# Minibinder variants against Immunity protein 8

The target was Immunity protein 8 from Nitrobacteraceae. Its site was a largely helical surface, with a hydrophobic patch bordered by polar and charged side chains. All structures and binding effects described here were computed, and none was measured.

Target sequence: MKAKVYEGQRTIDGVAVTVDGRTLSTYEEIEQFARTGFEWSYEGEAPRQLAFALLFDHCGDKEIARALSEPFMRSIVANFDNDWALDSNDLDVTITALTNH

Starting minibinder, 94 residues: MKTKKEKIDILIQRAKEIAELAAKTEKQAETAEVFLEYFVIYLKVMIDDVLDEKIKIIEEVAKKAKEAKTLSSEEFSKFMKKQFKIDFSNVFAN

Modelled complex:
């Protein structure tokens, strides 16, 4: 799998989330948790949308991304600072840790 | 003065010590290694002051577990869930 870097920033114009410098899709058309786009640093629908989008962009599996979106949101996305970065390895570790094995 | 990286390293080392006492099979040890990698991600996103508090807590647990020469996988899982919001109850189910 090609390595990717995911980054989030809070700016005066709102939040920006990128994957390798390109805007990360919300993937609302795949599964919608929020109508307001991405958020982080708290538990909620918009942070869950971000958790889903990170997982789905990485693995391409809707069911895995949906199933893990809540625990990933609660433990990681809800605790993001204003600026954050994760890479493909972090998401691999997340999927492995949060699934049964 | 400890950097954030140094604080994370302390937490990982203490968690590893406790996990080694809790793991009774090769499968449990392998699964605990995955847990420790995820724990790094959790720690990277924590605020620095929270890390200081967590270091105090894990050092006391690690000291007690090493003195008793035991910690059950259930106790380890409950500790990690309570203190770090990471649920690895399936990690030691086998």
């Amino acid at each position: 799998m090609k390595a990717k870097v995911y980054e989030g920033q809070r700016t005066i114009d709102g939040v920006a989330v990128t994957v390798d410098g390109r805007t990360l899709s919300t993937y609302e058309e795949i599964e919608q948790f929020a109508r307001t786009g991405f958020e982080w640093s708290y538990e909620g629908e918009a942070p869950r949308q971000l958790a889903f989008a990170l997982l789905f962009d990485h693995c391409g599996d809707k069911e895995i991304a949906r199933a893990l979106s809540e625990p990933f949101m609660r433990s990681i996305v809800a605790n993001f600072d204003n600026d954050w970065a994760l890479d493909s390895n972090d998401l691999d570790v997340t999927i492995t840790a949060l699934t049964n094995h | 003065m400890k950097t954030k990286k140094e604080k994370i390293d302390i937490l990982i080392q203490r968690a590893k010590e406790i996990a080694e006492l809790a793991a009774k099979t090769e499968k449990q040890a392998e699964t605990a290694e995955v847990f420790l990698e995820y724990f790094v991600i959790y720690l990277k996103v924590m605020i620095d002051d929270v890390l200081d508090e967590k270091i105090k807590i894990i050092e006391e647990v690690a000291k007690k577990a090493k003195e008793a020469k035991t910690l059950s996988s259930e106790e380890f899982s409950k500790f990690m869930k309570k203190q770090f919001k990471i649920d690895f109850s399936n990690v030691f189910a086998n």

The binder met the site mainly through helix 2. Its V34, Y38, I41 and Y42 covered a patch that included target I76, V93, A97 and L98, while its K44 formed a salt bridge with target D90. Each mutant was built on the template, meaning the best design so far, and compared with it. All mutations were in the binder, and target residues are labelled as such.

## 1. V34->I + Y38->T

V34 rested against target T96 and A97. Y38 hydrogen-bonded to target S75 and lay across target I76, T94, A97 and L98. The mutant was a far poorer predicted binder and could not be placed reliably. Threonine was probably too short to replace the aromatic ring, although V34->I may have contributed.

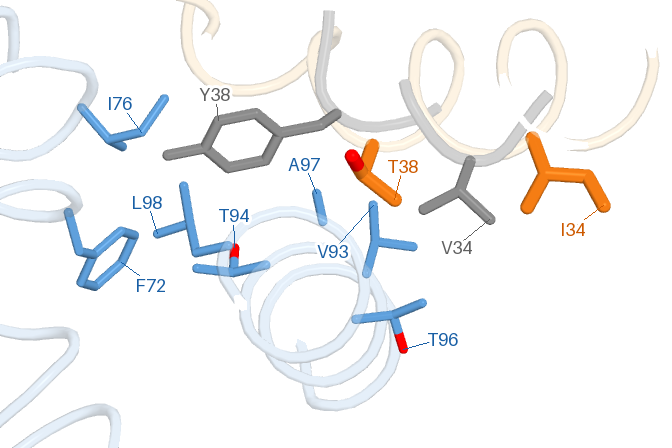
Y38->T and V34->I laid onto the template's pose, with old side chains in gray, new ones in orange and target residues, including I76, T94 and A97, in blue. In every panel, a dashed line is a polar contact in that particular model; a bond that most other predictions lack is treated as absent in the text.

## 2. V45->N + L71->I

V45, in the loop after helix 2, touched target I76, N79 and F80, while L71, in another loop, had no stable partner. The modelled interface improved greatly, and this mutant became the template. N45 lay against target F80 and W84, made a backbone-to-backbone hydrogen bond with target D81, and hydrogen-bonded to the backbone of target A85. An amide can satisfy exposed backbone groups as valine's side chain cannot. Since I71 stayed out of contact, N45 was the likelier cause, though it was not tested alone.

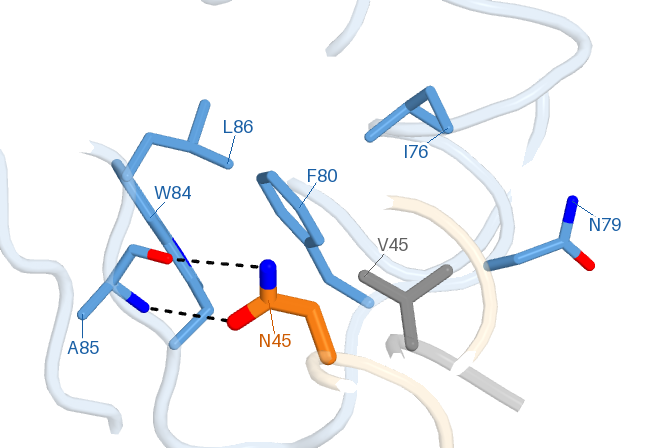
V45->N among target N79, F80, W84 and A85.

## 3. M46->V + D48->E + F84->Y

Loop residue M46 grazed target N79 and D81, D48 in helix 3 brushed target D81, and F84 in helix 4 just reached target S75. Predicted binding was much poorer, with no dependable binding mode. Such light contacts did not explain so large a loss.

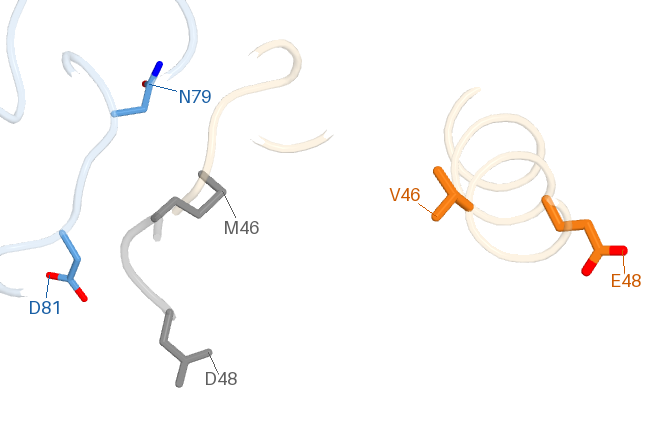
M46->V and D48->E overlaid on the template's pose, near target N79 and D81.

## 4. T31->L + K85->G

T31 in helix 2 made no lasting contact, whereas loop residue K85 formed a salt bridge with target E43. The modelled interface deteriorated. L31 reached target H101, but G85 only skimmed target S75. The added contact apparently did not make up for the missing charge pair.

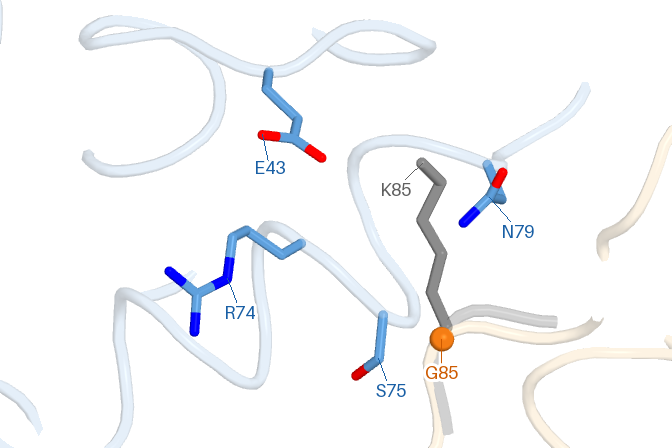
K85->G beside target E43, R74, S75 and N79.

## 5. F35->Y + K85->G

F35 in helix 2 leaned on target A97, and K85 paired with target E43. This combination was a far poorer predicted binder. Y35 stayed against target A97 and added a hydrogen bond to its backbone, while G85 kept only faint contact with target R74 and S75. The lost salt bridge was again a plausible cause, but the contacts did not explain why the drop exceeded that of mutant 4.

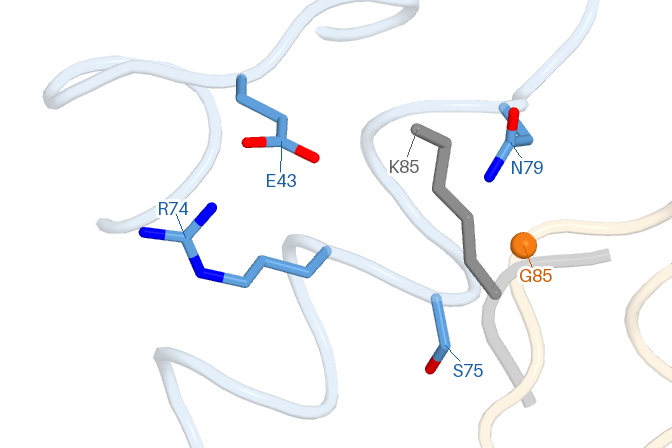
K85->G with target E43, R74, S75 and N79.

## 6. I47->S + K85->G

Loop residue I47 sat against target D81, and K85 bridged to target E43. The result was a poorer predicted binder. S47 hardly reached target D81, and G85 merely brushed target S75. Every mutant containing G85 had fallen behind, which suggested a cost from removing the lysine, loosening the loop, or both.

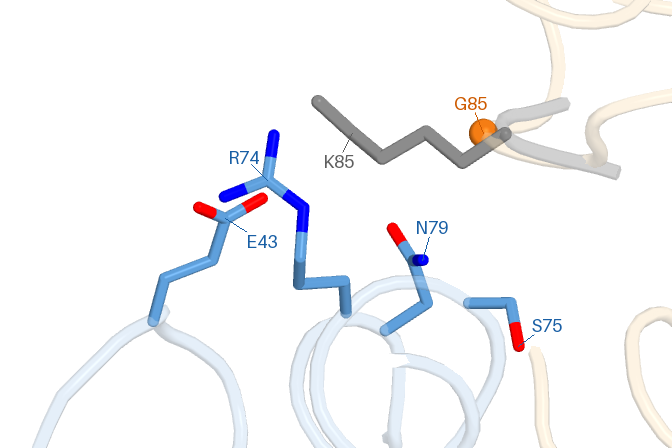
K85->G and the neighbouring target residues E43, R74, S75 and N79.

## 7. Y42->F + K85->L

Y42 in helix 2 contacted target I76 and N79, while K85 offered its charge to target E43. The modelled interface deteriorated. F42 kept the tyrosine's partners, and L85 lightly touched target R74, S75 and N79. Leucine retained bulk without charge, so the missing salt bridge offered a simpler shared explanation than glycine's flexibility.

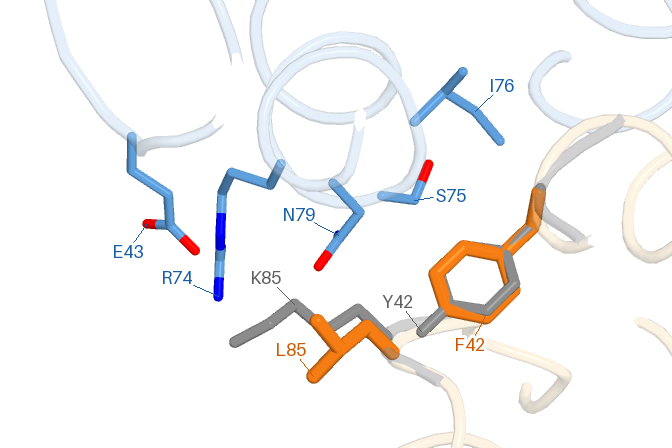
Y42->F and K85->L near target E43, S75, I76 and N79.

## 8. E37->V + K44->G

On helix 2, E37 grazed target V93 and K44 formed the salt bridge with target D90. The mutant was a much poorer predicted binder, and its position on the target was uncertain. Glycine removed the charge and may have frayed the helix end, though its effect could not be separated from that of V37.

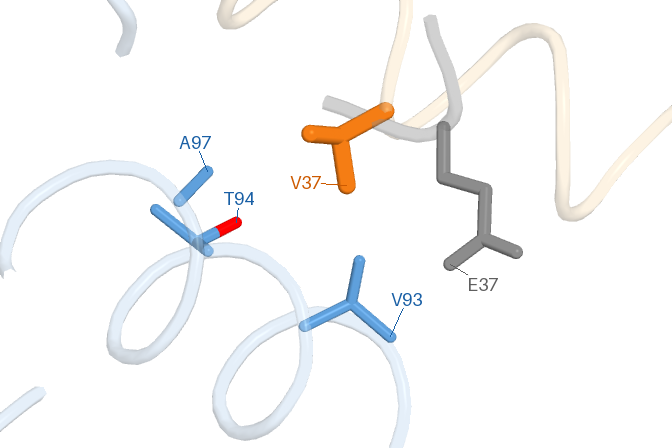
E37->V beside target V93, T94 and A97.

## 9. I41->D + N45->V + M46->Y

I41 in helix 2 nestled against target I76, D90 and V93. N45 engaged target F80, D81, W84 and A85, and M46 skimmed target N79 and D81. The modelled interface deteriorated sharply, leaving no credible arrangement. Aspartate would have placed a negative charge beside target D90 and hydrophobic side chains, while valine gave up the amide at position 45. Either could account for the loss, and Y46 may have added to it.

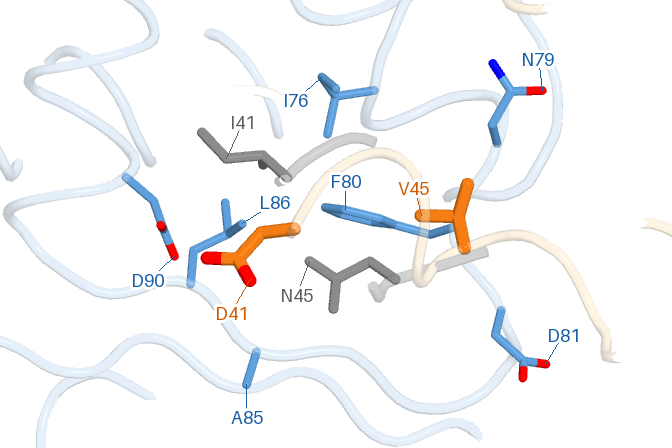
N45->V and I41->D laid onto the template's pose, with target I76, F80, A85 and D90.

## 10. A19->L + Y38->I + D48->E

A19 in helix 1 had no regular target partner. Y38 hydrogen-bonded to target S75 and covered the patch around target I76 and L98, and D48 brushed target D81. Predicted binding was far poorer. I38 retained only target A97, and neither L19 nor E48 held a contact. V34 also lost target T96, and N45 lost its backbone bond to target D81. Together with mutant 1, this suggested that the tyrosine helped seat the whole helix.

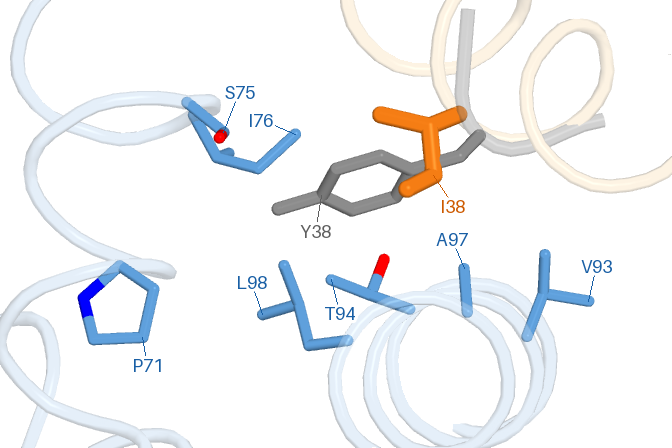
Y38->I among target S75, I76, T94, A97 and L98.

## 11. I41->E + I47->Y

I41 touched target I76, D90 and V93, and I47 rested on target D81. The pair gave a much poorer predicted binder with no well-defined complex. As with aspartate, an acid at position 41 probably suited neither the hydrophobic patch nor target D90. The bulkier Y47 could also have interfered.

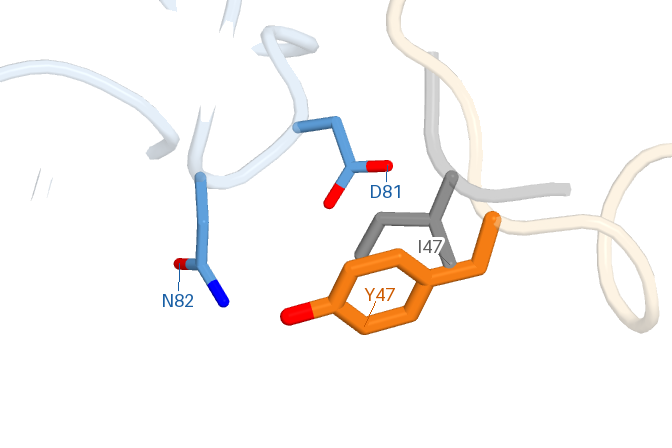
I47->Y overlaid on the template's pose, beside target D81 and N82.

## 12. M46->Y + I47->D

M46 lay at the fringe of target N79 and D81, and I47 pressed against the latter. The modelled interface deteriorated severely, and the binder found no reliable placement. D47 may have repelled target D81, or the ring of Y46 may have distorted the loop carrying N45.

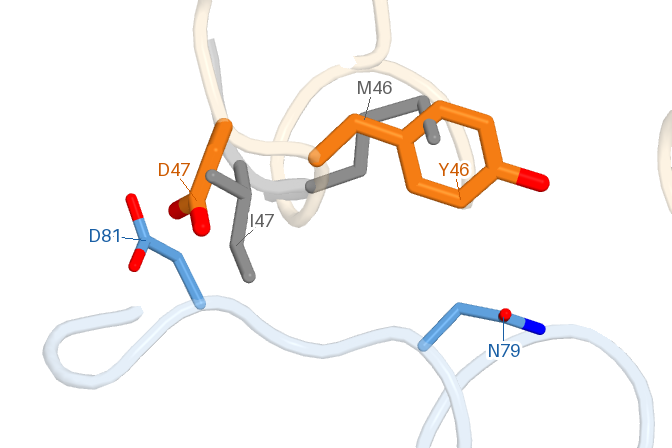
M46->Y and I47->D set on the template's pose, with target N79 and D81.

## 13. I41->R + N45->D

I41 sat among target I76, D90 and V93. N45 touched target F80 and W84 and bonded to the target backbone at D81 and A85. This mutant was a far poorer predicted binder, without a trustworthy docked structure. Charges of both signs at position 41 had now accompanied large losses, consistent with a need for a nonpolar side chain. D45 also lacked asparagine's side-chain hydrogen-bond donor and brought an acid near target D81.

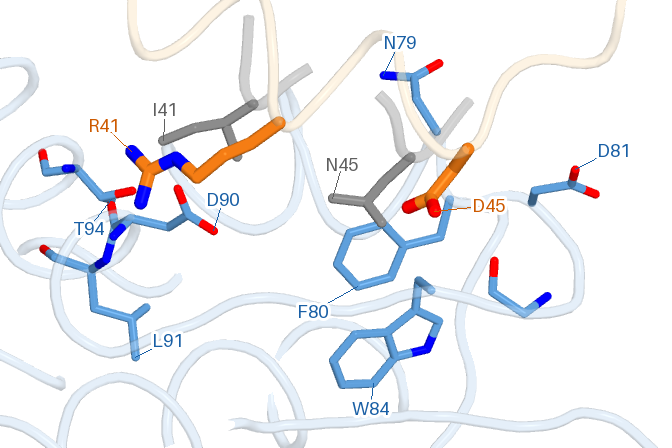
I41->R and N45->D laid onto the template's pose, near target F80, D81, W84 and D90.

## 14. Y42->V + I47->S

Y42 lay against target I76 and N79, and I47 against target D81. The mutant was a better predicted binder and became the template. V42 contacted target S75 and I76, while S47 only grazed target D81. Elsewhere, M46 settled onto target N79, and K85 onto target R74 and S75. The smaller side chains may have let their neighbours approach more closely. Neither mutation was isolated, but S47 was evidently tolerated here, which pointed further toward G85 as the liability in mutant 6.

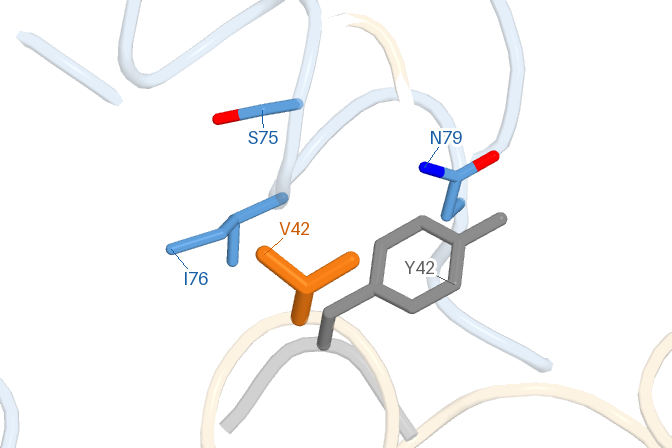
Y42->V beside target S75, I76 and N79.

## 15. F35->Y + E37->K

In this template, F35 had no persistent contact and E37 just reached target V93. The modelled interface was about as good as before, so the template was retained. Y35 hydrogen-bonded to the backbone of target A97, and K37 still only brushed target V93. The new bond may have done little more than replace bonds to water.

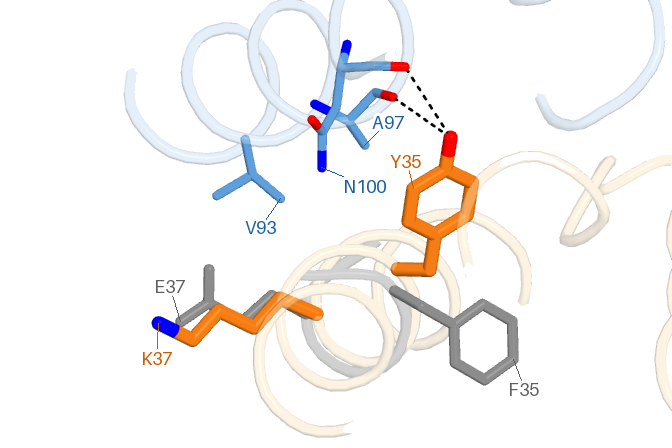
F35->Y and E37->K near target V93, A97 and N100.

## 16. V42->I + S47->H + F88->Y

V42 touched target S75 and I76, S47 skimmed target D81, and F88 in helix 5 had no stable partner. The outcome was a poorer predicted binder. I42 kept the same neighbours, H47 made fuller contact with target D81, and Y88 remained unengaged. The contacts gave no clear reason, although added bulk at positions 42 and 47 may have undone some of the fit gained in mutant 14.

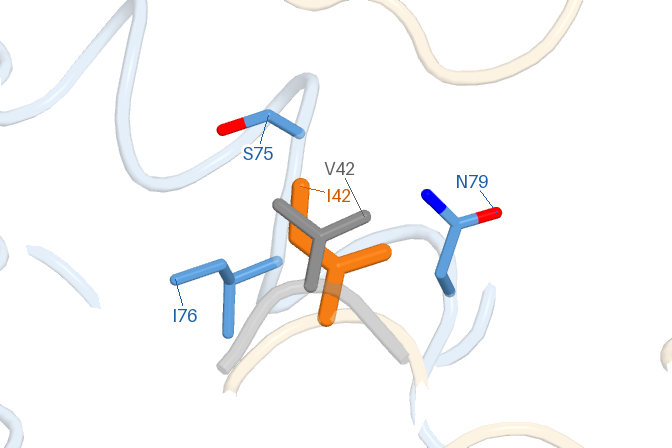
V42->I with target S75, I76 and N79.

## 17. V34->H + I41->W

V34 rested on target A97, and I41 on target I76, D90 and V93. The modelled interface deteriorated greatly, and no convincing complex emerged. Tryptophan was probably too large despite being hydrophobic, and the bigger, more polar H34 may also have fitted poorly.

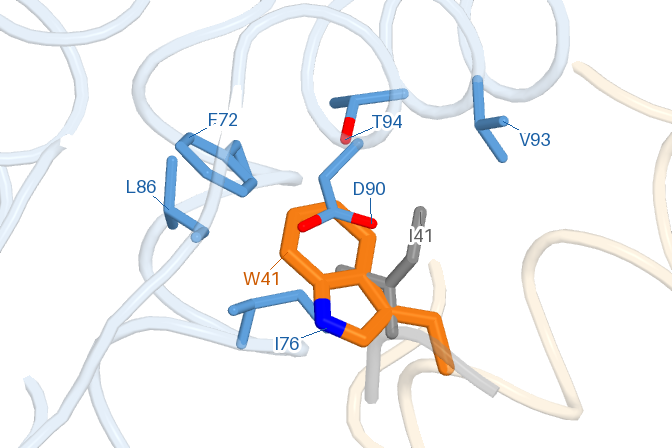
I41->W among target F72, I76, L86, D90 and V93.

## 18. F35->Y + E37->K + S77->T

E37 lightly touched target V93, while neither F35 nor S77, in helix 4, held a target contact. The modelled interface improved, and this mutant became the template. Y35 bonded to the backbone of target A97, K37 grazed target V93, and T77 stayed out of contact. Y38 lost its packing against target S75 but kept the hydrogen bond, and I41 lost target I76 and V93. Only S77->T distinguished this mutant from mutant 15, so it appeared to tip the balance in this background. The contacts did not explain why, though an effect on the binder's own fold was possible.

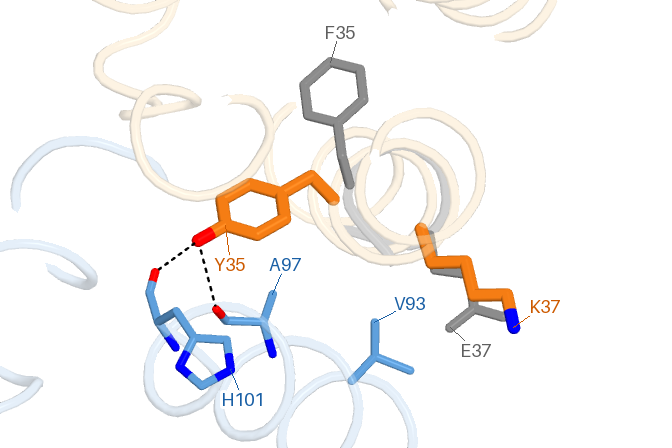
F35->Y and E37->K beside target V93, A97 and H101.

## The resulting design

Mutant 18 was the best overall and a far better predicted binder than the start, with a confidently modelled interface. It carried F35->Y + E37->K + Y42->V + V45->N + I47->S + L71->I + S77->T.

Final sequence: MKTKKEKIDILIQRAKEIAELAAKTEKQAETAEVYLKYFVIVLKNMSDDVLDEKIKIIEEVAKKAKEAKTISSEEFTKFMKKQFKIDFSNVFAN

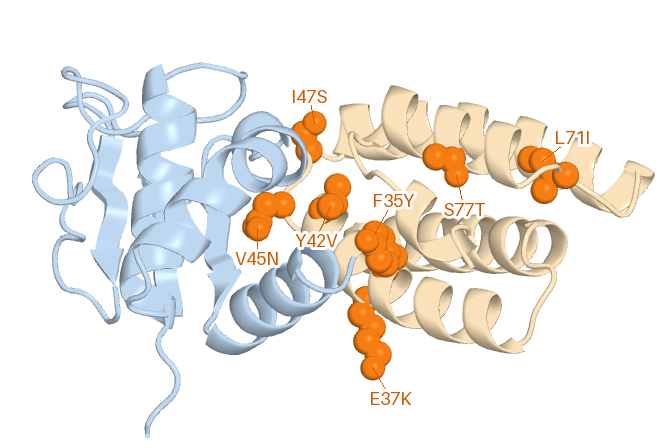
The whole final complex, with the target in pale blue, the binder in pale orange and side chains that differ from the start as orange spheres.

## What this target wants from a binder

Because mutations came in groups, most preferences at single positions remained inferences. Along binder helix 2, the predictions favored tyrosine at 38, spanning the hydrophobic patch and hydrogen-bonding to target S75, with compact nonpolar V34, I41 and V42 around it. In the following loop they favored asparagine at 45, against target F80 and W84 and bonded to the target backbone, with M46 on target N79. Serine was acceptable at 47. Lysines at 44 and 85 matched target D90 and E43, respectively. Y35 and K37 brought a predicted gain only alongside T77.

The predictions disfavored mutants that shortened the side chain at 38, put a charge or a large ring at 41, replaced N45 or M46, placed an acid at 47 beside target D81, or removed the lysine at 44 or 85.